Minibinder edits against a UspA domain-containing protein

The target was a UspA domain-containing protein from Actinomycetota, and the sequence used may represent a single domain of it.

Target sequence: MNERQSVSSISRPILIAYDGSDFAKAAVREAADLFRGIRKAVVVTVFEPFASIPFFGAAGLPVEQKTAEELLHALRAGAERTAAEGCELARDGGLDAEPAVLEGTPVWEGIVNAAEEHDADLLVIGSRGLSGIKHVVLGSVAAAVAQHSRRSVLICHQR

Starting binder sequence: SEEEAIDLAIKFVKRMAKKYGWNLVKIEKIGKNGLYIILNDFEDAKKYEPEENEIKVYFSGKKSDQEQLQKFLRQLLGRPVEMISSDN

Modelled complex:
Amino acid sequence: MNERQSVSSISRPILIAYDGSDFAKAAVREAADLFRGIRKAVVVTVFEPFASIPFFGAAGLPVEQKTAEELLHALRAGAERTAAEGCELARDGGLDAEPAVLEGTPVWEGIVNAAEEHDADLLVIGSRGLSGIKHVVLGSVAAAVAQHSRRSVLICHQR
Amino acid sequence: SEEEAIDLAIKFVKRMAKKYGWNLVKIEKIGKNGLYIILNDFEDAKKYEPEENEIKVYFSGKKSDQEQLQKFLRQLLGRPVEMISSDN
Repeated sequence: MNERQSVSSISRPILIAYDGSDFAKAAVREAADLFRGIRKAVVVTVFEPFASIPFFGAAGLPVEQKTAEELLHALRAGAERTAAEGCELARDGGLDAEPAVLEGTPVWEGIVNAAEEHDADLLVIGSRGLSGIKHVVLGSVAAAVAQHSRRSVLICHQR
Repeated sequence: SEEEAIDLAIKFVKRMAKKYGWNLVKIEKIGKNGLYIILNDFEDAKKYEPEENEIKVYFSGKKSDQEQLQKFLRQLLGRPVEMISSDN
């Protein structure tokens, strides 16, 4: 029995990394311009575990169990709001998009893992420190995603 | 809720200021979803008109502290955080 169901490449979503920045918003808009009517999208927001957030690490601010639970809930809810915002922006641009959140650290690894988890064949991410045309600084998350991803990466520049 | 997230942000900024020796000059809710924070010696904290539904932080201090606080607040609040920083 041969592989006759050739749906894999067409059914694969694109993955759009979204953190609510203007760079991420520009990336969502560009993805919508390029892929509306053609590809499904997952808009993913990665939030870091409570213990890995600065100020709460090994030498940081001690946090009681009750407060840690409240903080985790709020961080997840914040990521859900962020992903929903990005997804709404994508849908406004005509892109068939769904939101997702992932807990992970470092953030770039969470993004790469999300692409694997969703079997996305393209990662879309905004650049940071690129003011239009010239490459002076590429944001550390975008650079690490480009360096470590086994999937194609589209880095979107803000105009 | 966003209101609960803002209350947590206020709680943790106050605790961070105490823990890390930041001088908390002002922390104030603005309308339903706005937050206005002034940390350390900010040369002129004139009454600027914080808008409703914006998160604005004036923070004079180490750049790493400014960046890390901005990141924490953005993740917690799920919204952009405007960080106005100073060398002093």

All structures and effects on binding described here were inferred by computation, and none was observed in an experiment.

1. Ala5→Ile was predicted to diminish binding. In the binder's first helix, Ala5 only grazed the target's Arg81, and the larger, branched isoleucine did no more than that. The extra bulk bought no new contact, though this alone did not explain the decline. The starting design remained the parent.

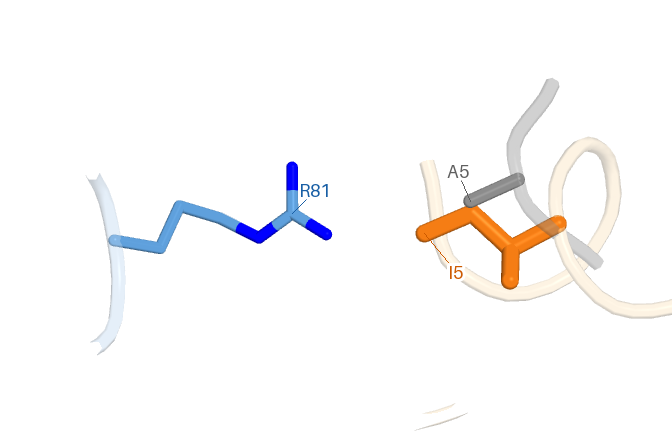
Ala5→Ile near the target's Arg81, with the old side chain in gray, the new one in orange and target residues in blue. Only one of the repeated predictions is pictured each time, with dashes for its possible hydrogen bonds; the description keeps to bonds found in a majority of the models.

2. With Phe72→Ser, predicted affinity was far lower, and the edit was dropped. From the binder's third helix, Phe72 had rested against the target's loop residues Ile53 and Phe56 and its helical Leu71. The serine candidate could not be placed reliably on the target. A small polar side chain probably left this hydrophobic cluster without its central partner.

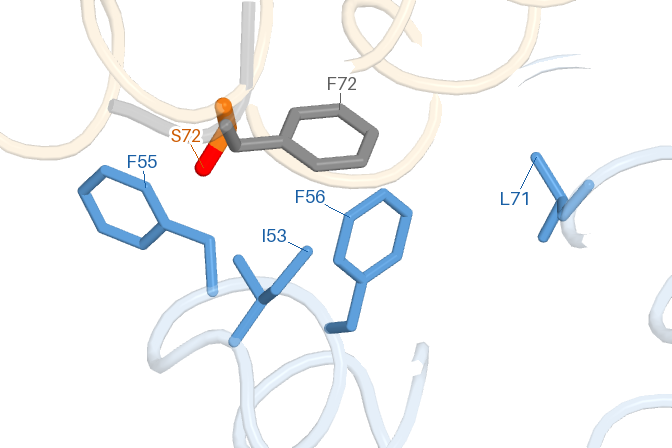
Phe72→Ser with the target's Ile53, Phe55, Phe56 and Leu71.

3. Phe72→Arg also ranked far worse than the parent and was discarded. Again no dependable bound arrangement emerged. Arginine has the length that serine lacks, but it would bring a charge among the target's Ile53, Phe56 and Leu71, none of which can offer a countercharge. Size alone appeared insufficient here.

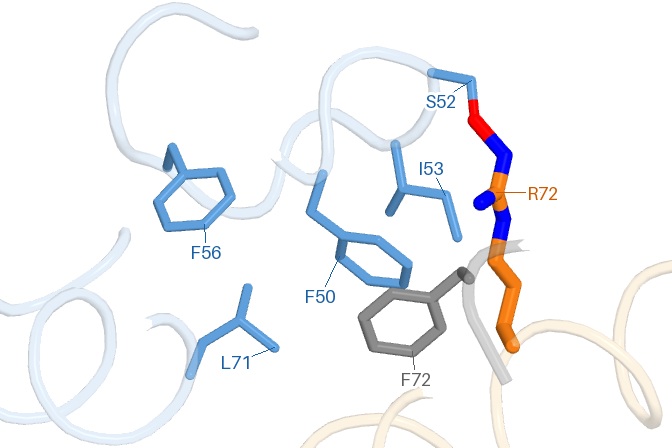
Phe72→Arg with the target's Phe50, Ser52, Ile53, Phe56 and Leu71.

4. Gln68→Met lowered predicted affinity and was not kept. Methionine lay against the target's Pro54 and Phe55 from the third helix, just as glutamine had. Elsewhere, the binder's Tyr20 lost its hydrogen bonds to the target backbone at Phe55 and Leu61, and the binder's Glu2 lost contact with the target's Arg81. The more hydrophobic side chain found no new partner and may have shifted the fit.

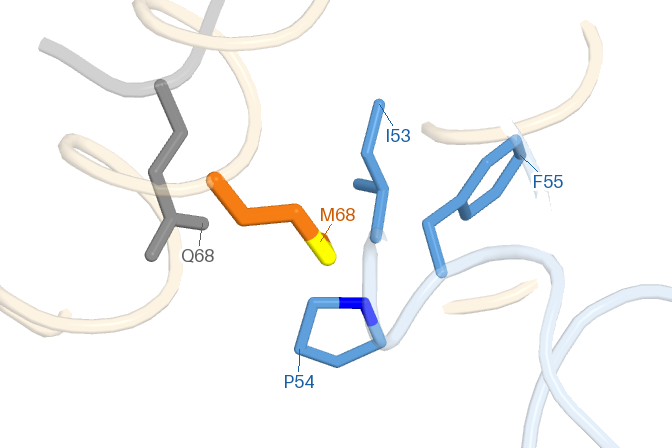
Gln68→Met beside the target's Ile53, Pro54 and Phe55.

5. The Leu76→Val candidate ranked worse, so the parent stood. Leu76, late in the third helix, had covered both Ala74 and Leu75 on the target helix, whereas the shorter valine reached only Leu75. Its backbone gained a hydrogen bond to the target's Arg81, but the binder's Tyr20 lost the one to the backbone of the target's Leu61. Leucine's longer reach seemed the better match for this nonpolar patch.

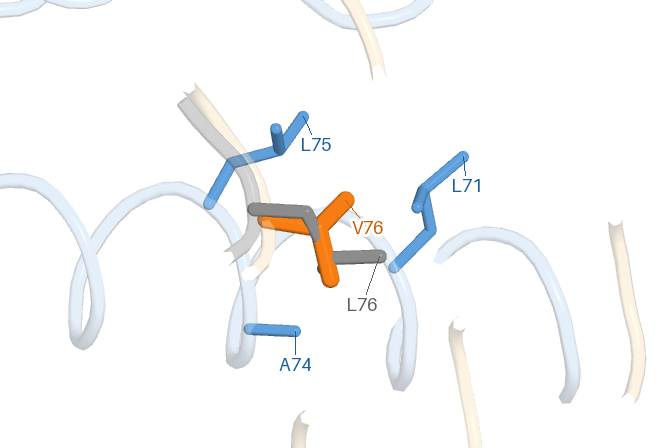
Leu76→Val facing the target's Leu71, Ala74 and Leu75.

6. Lys19→Glu/Tyr20→Leu was predicted to diminish binding, and neither edit was retained. Both first-helix positions kept their packing, Glu19 against the target's Leu61 and Leu20 against its Phe55. Leucine has no hydroxyl, however, and the hydrogen bonds from Tyr20 to the backbone of those target residues disappeared. The binder's Arg15 also came away from the target's Leu61. The lost bonds were a plausible cause, but the charge reversal could not be judged separately.

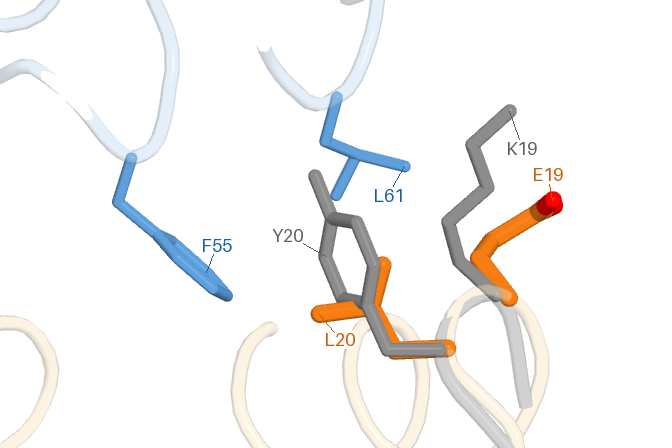
Lys19→Glu/Tyr20→Leu near the target's Phe55 and Leu61, with the old binder superimposed on the new pose.

7. Glu2→Ile/Met16→Leu was predicted to boost binding, and this candidate became the parent. In the first helix, Leu16 kept methionine's contacts with the target's Phe55 and Phe56 and added Leu61, while Ile2 only brushed the target's Arg81, which glutamate had lain against. The binder's Lys19 gained contact with the target's Gly60, and its Tyr20 gave up the hydrogen bond to the backbone of the target's Leu61. Branched leucine may have filled the hydrophobic loop more snugly, but the gain belonged to the pair.

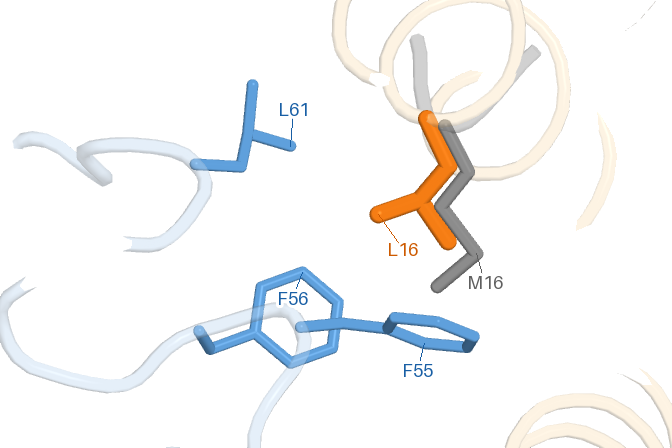
Met16→Leu among the target's Phe55, Phe56 and Leu61.

8. Predicted affinity was higher with Phe12→Met, which was carried into the parent. The first-helix phenylalanine had touched the target's Phe56, Leu61, Val63, Thr67 and Leu71, and methionine kept only Phe56, Thr67 and Leu71. The narrower set of contacts did not explain the improvement. Possibly a flexible nonpolar chain settled between the target's loop and helix more easily than a rigid ring.

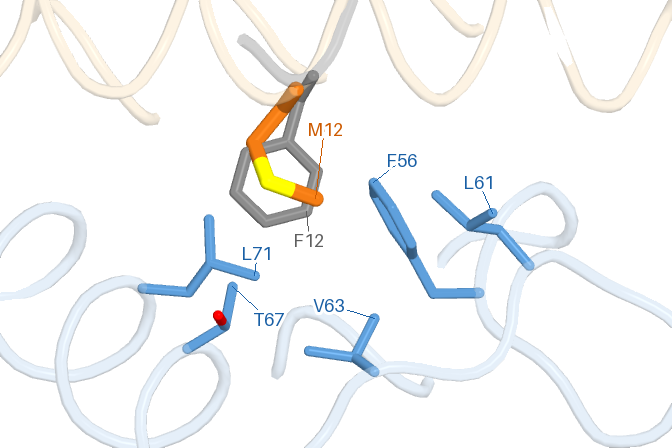
Phe12→Met with the target's Phe56, Leu61, Val63, Thr67 and Leu71.

9. Leu16→Asn/Leu69→Ala ranked far worse and was set aside. In the parent, Leu16 met the target's Phe55, Phe56 and Leu61, and Leu69 met Phe55 from the third helix. The candidate's position on the target was too uncertain for contacts to be assigned. Making one leucine polar and shortening the other probably stripped nonpolar cover from the target's Phe55, although the share of each edit was unknown.

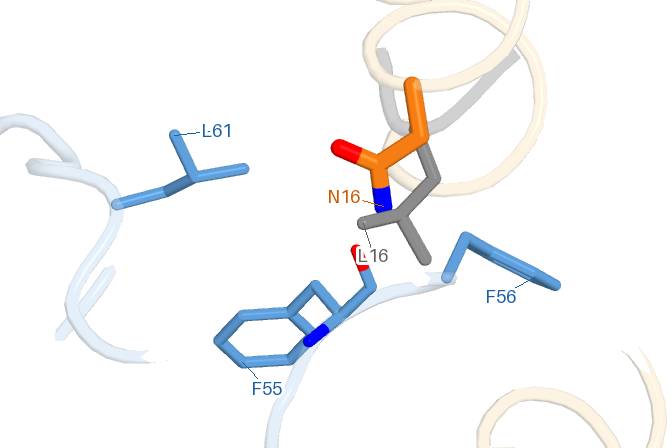
Leu16→Asn with the target's Phe55, Phe56 and Leu61.

10. For Gln75→Phe/Leu77→Glu, predicted affinity was much lower, and the parent was unchanged. At the end of the third helix, Gln75 had sat lightly against the target's Glu48, Ile53, Leu75 and Gly78, and the backbone of Leu77 had hydrogen-bonded to the target's Arg81. The edited binder gave no trustworthy complex. The ring may have crowded the site, or the glutamate may have unsettled the helix end, and the pair could not distinguish these explanations.

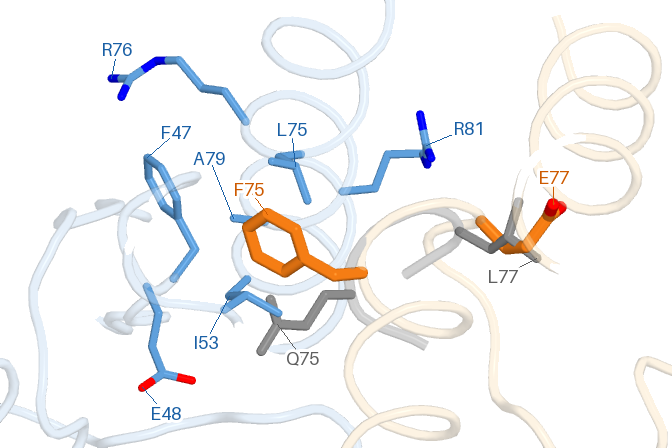
Gln75→Phe/Leu77→Glu with target residues including Glu48, Ile53, Leu75 and Arg81.

11. Arg15→Tyr/Arg74→Trp was predicted to diminish binding sharply and went no further. Arg15 had lain along the target's Leu61, hydrogen-bonded to the backbone of its Pro62 and formed a salt bridge with its Glu64. Tyrosine merely skimmed Pro62. In the third helix, Trp74 kept arginine's contact with the target's Leu130 and added Ser21. The binder's Leu16 and Lys19 also parted from the target's Leu61 and Gly60, respectively. A looser hold on the loop was the likely cost, though neither edit was tested alone.

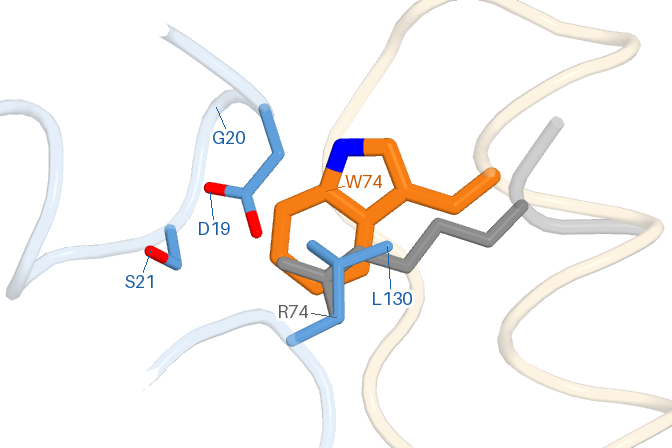
Arg74→Trp near the target's Asp19, Gly20, Ser21 and Leu130.

12. Phe72→Ile left predicted affinity far lower and was rejected. Isoleucine still touched the target's Ile53 and Phe56 but fell short of its Leu71. The binder's Met12 lost that same partner, and its Leu69 lost the target's Phe55. Together with the serine and arginine results, this suggested that the site needed the breadth of an aromatic ring as well as hydrophobicity.

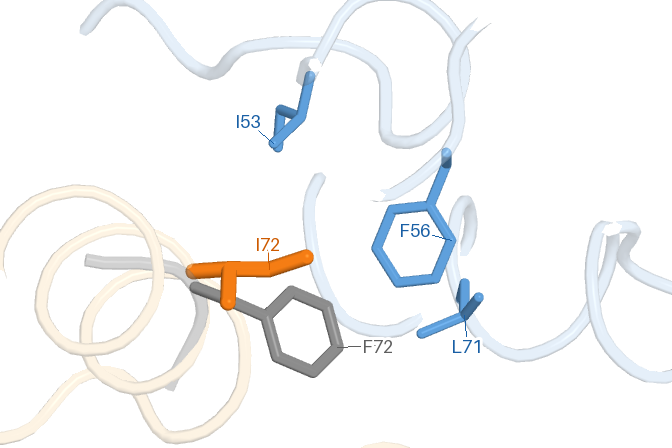
Phe72→Ile with the target's Ile53, Phe56 and Leu71.

13. Leu16→Gly ranked worse, and leucine stayed. Without a side chain, position 16 lost the target's Phe56 and only just reached its Phe55 and Leu61. The binder's Met12 picked up the target's Leu61, and its Gln68 gained a hydrogen bond to the backbone of the target's Phe55. However, the binder's Asp65 and Leu69 left Phe55, and its Lys19 left the target's Gly60. The rearrangement apparently could not make up for the gap, and glycine may also have weakened the helix.

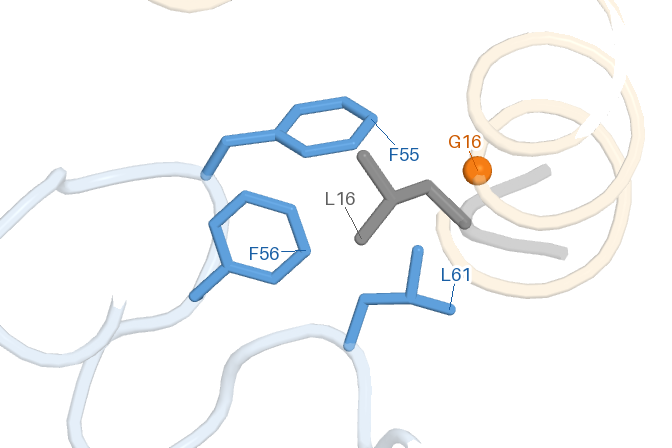
Leu16→Gly opposite the target's Phe55, Phe56 and Leu61.

14. Ile27→Ala left predicted affinity essentially unchanged and was not adopted. Position 27 lay in the binder's first strand and made no persistent contact with the target as either residue, consistent with the neutral result.

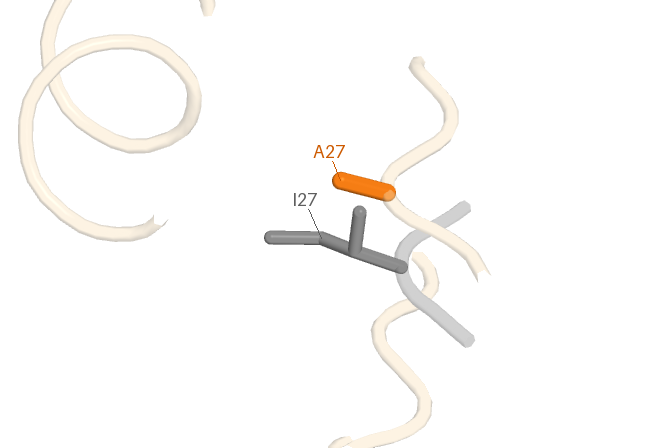
Ile27→Ala, with no target residue near enough to be drawn.

15. Predicted affinity was lower for Met12→Phe/Arg15→Leu, so the parent kept both residues. Phe12 touched the same target residues as methionine: Phe56, Thr67 and Leu71. Leu15 preserved the contact with the target's Leu61 but could supply neither the hydrogen bond to the Pro62 backbone nor the salt bridge to Glu64. The binder's Leu8 and Asp65 also lost the target's Leu71 and Phe55, respectively. The missing polar links probably mattered, but phenylalanine had already ranked below methionine in candidate 8, so either edit could have contributed.

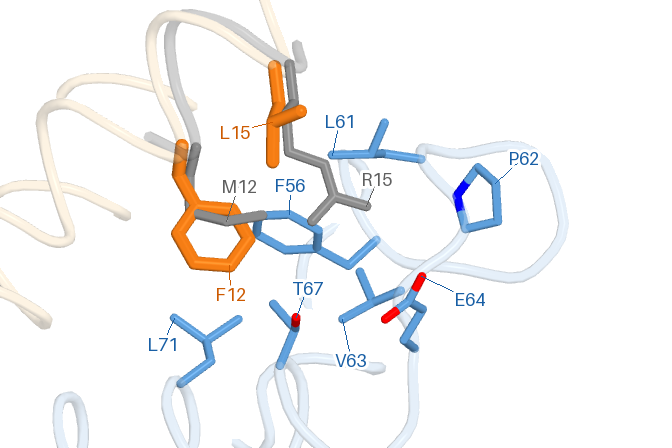
Met12→Phe/Arg15→Leu with target residues including Phe56, Leu61, Pro62, Glu64 and Leu71.

16. Arg79→Leu was predicted to boost binding, and the candidate replaced the parent. Neither side chain made lasting contact with the target from this loop after the third helix, and the only contact change was that the binder's Asp65 left the target's Phe55. The contacts therefore offered no explanation. An indirect effect on the binder's own loop was possible.

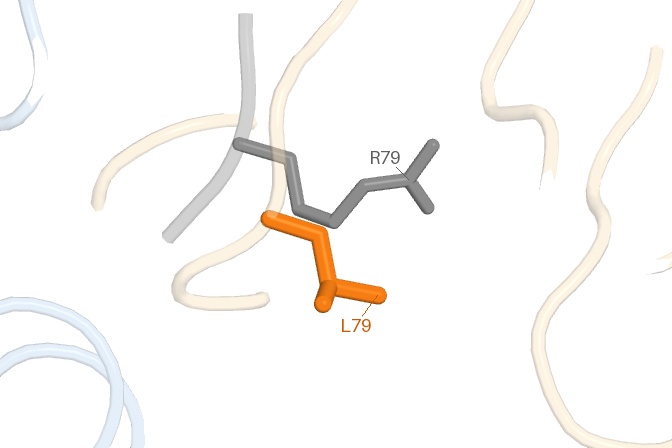
Arg79→Leu, with no target residue within drawing distance.

17. The Ser1→Trp/Tyr20→Phe candidate ranked worse and was not taken forward. At the binder's N-terminus, tryptophan leaned on the target's Arg81, which serine had scarcely reached. Meanwhile the binder's Ile2 lost its packing against Arg81, its Leu76 lost a backbone hydrogen bond to that residue, and its Arg74 lost a salt bridge to the target's Glu85. Phe20 stayed against the target's Phe55 but lacked the hydroxyl to bond with its backbone. Disturbance at either site could have caused the decline.

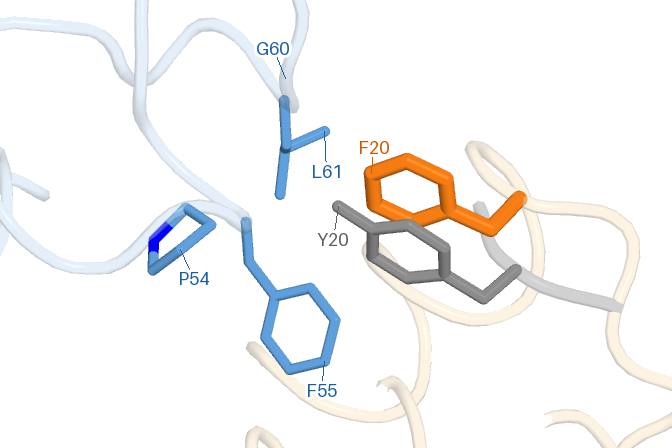
Tyr20→Phe beside the target's Pro54, Phe55, Gly60 and Leu61.

The best design was candidate 16, which carried Glu2→Ile/Phe12→Met/Met16→Leu/Arg79→Leu. It ranked far better than the starting design, and its interface was predicted with confidence.

Final binder sequence: SIEEAIDLAIKMVKRLAKKYGWNLVKIEKIGKNGLYIILNDFEDAKKYEPEENEIKVYFSGKKSDQEQLQKFLRQLLGLPVEMISSDN

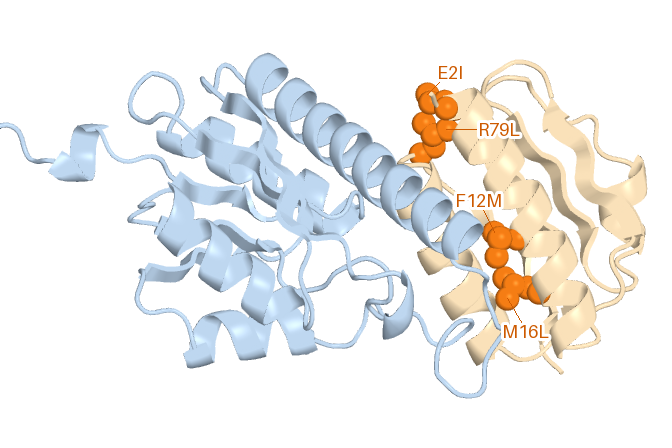
The whole final complex, with the target in pale blue, the binder in pale orange and side chains that differ from the start as orange spheres.

The predictions favored a binder that covered the target's hydrophobic loop residues Ile53, Phe55, Phe56 and Leu61, together with Leu71, Ala74 and Leu75 on the adjoining helix. On the binder, this meant aromatic phenylalanine at 72, flexible methionine at 12 and leucine at 16 and 76, with Trp22, Gln68 and Leu69 gathered around the target's Phe55.

Around that core, the preferred designs kept polar links. The binder's Arg15 reached the target's Pro62 backbone and Glu64, and its Tyr20 bonded to the target's Phe55 backbone, though both were replaced only alongside other edits. In the final model, binder residues Lys11, Lys71 and Arg74 paired with the target's Glu70, Glu48 and Glu85, respectively, and the binder backbone at 76 and 77 held the target's Arg81. Leucine was favored at binder position 79 for reasons that remained unclear.

The predictions argued most strongly against a small, charged or branched aliphatic replacement for the binder's Phe72. They also disfavored shortening its Leu16 or Leu76, adding bulk at Ala5, and edits that traded polar side chains at 15, 20 or 68 for nonpolar ones.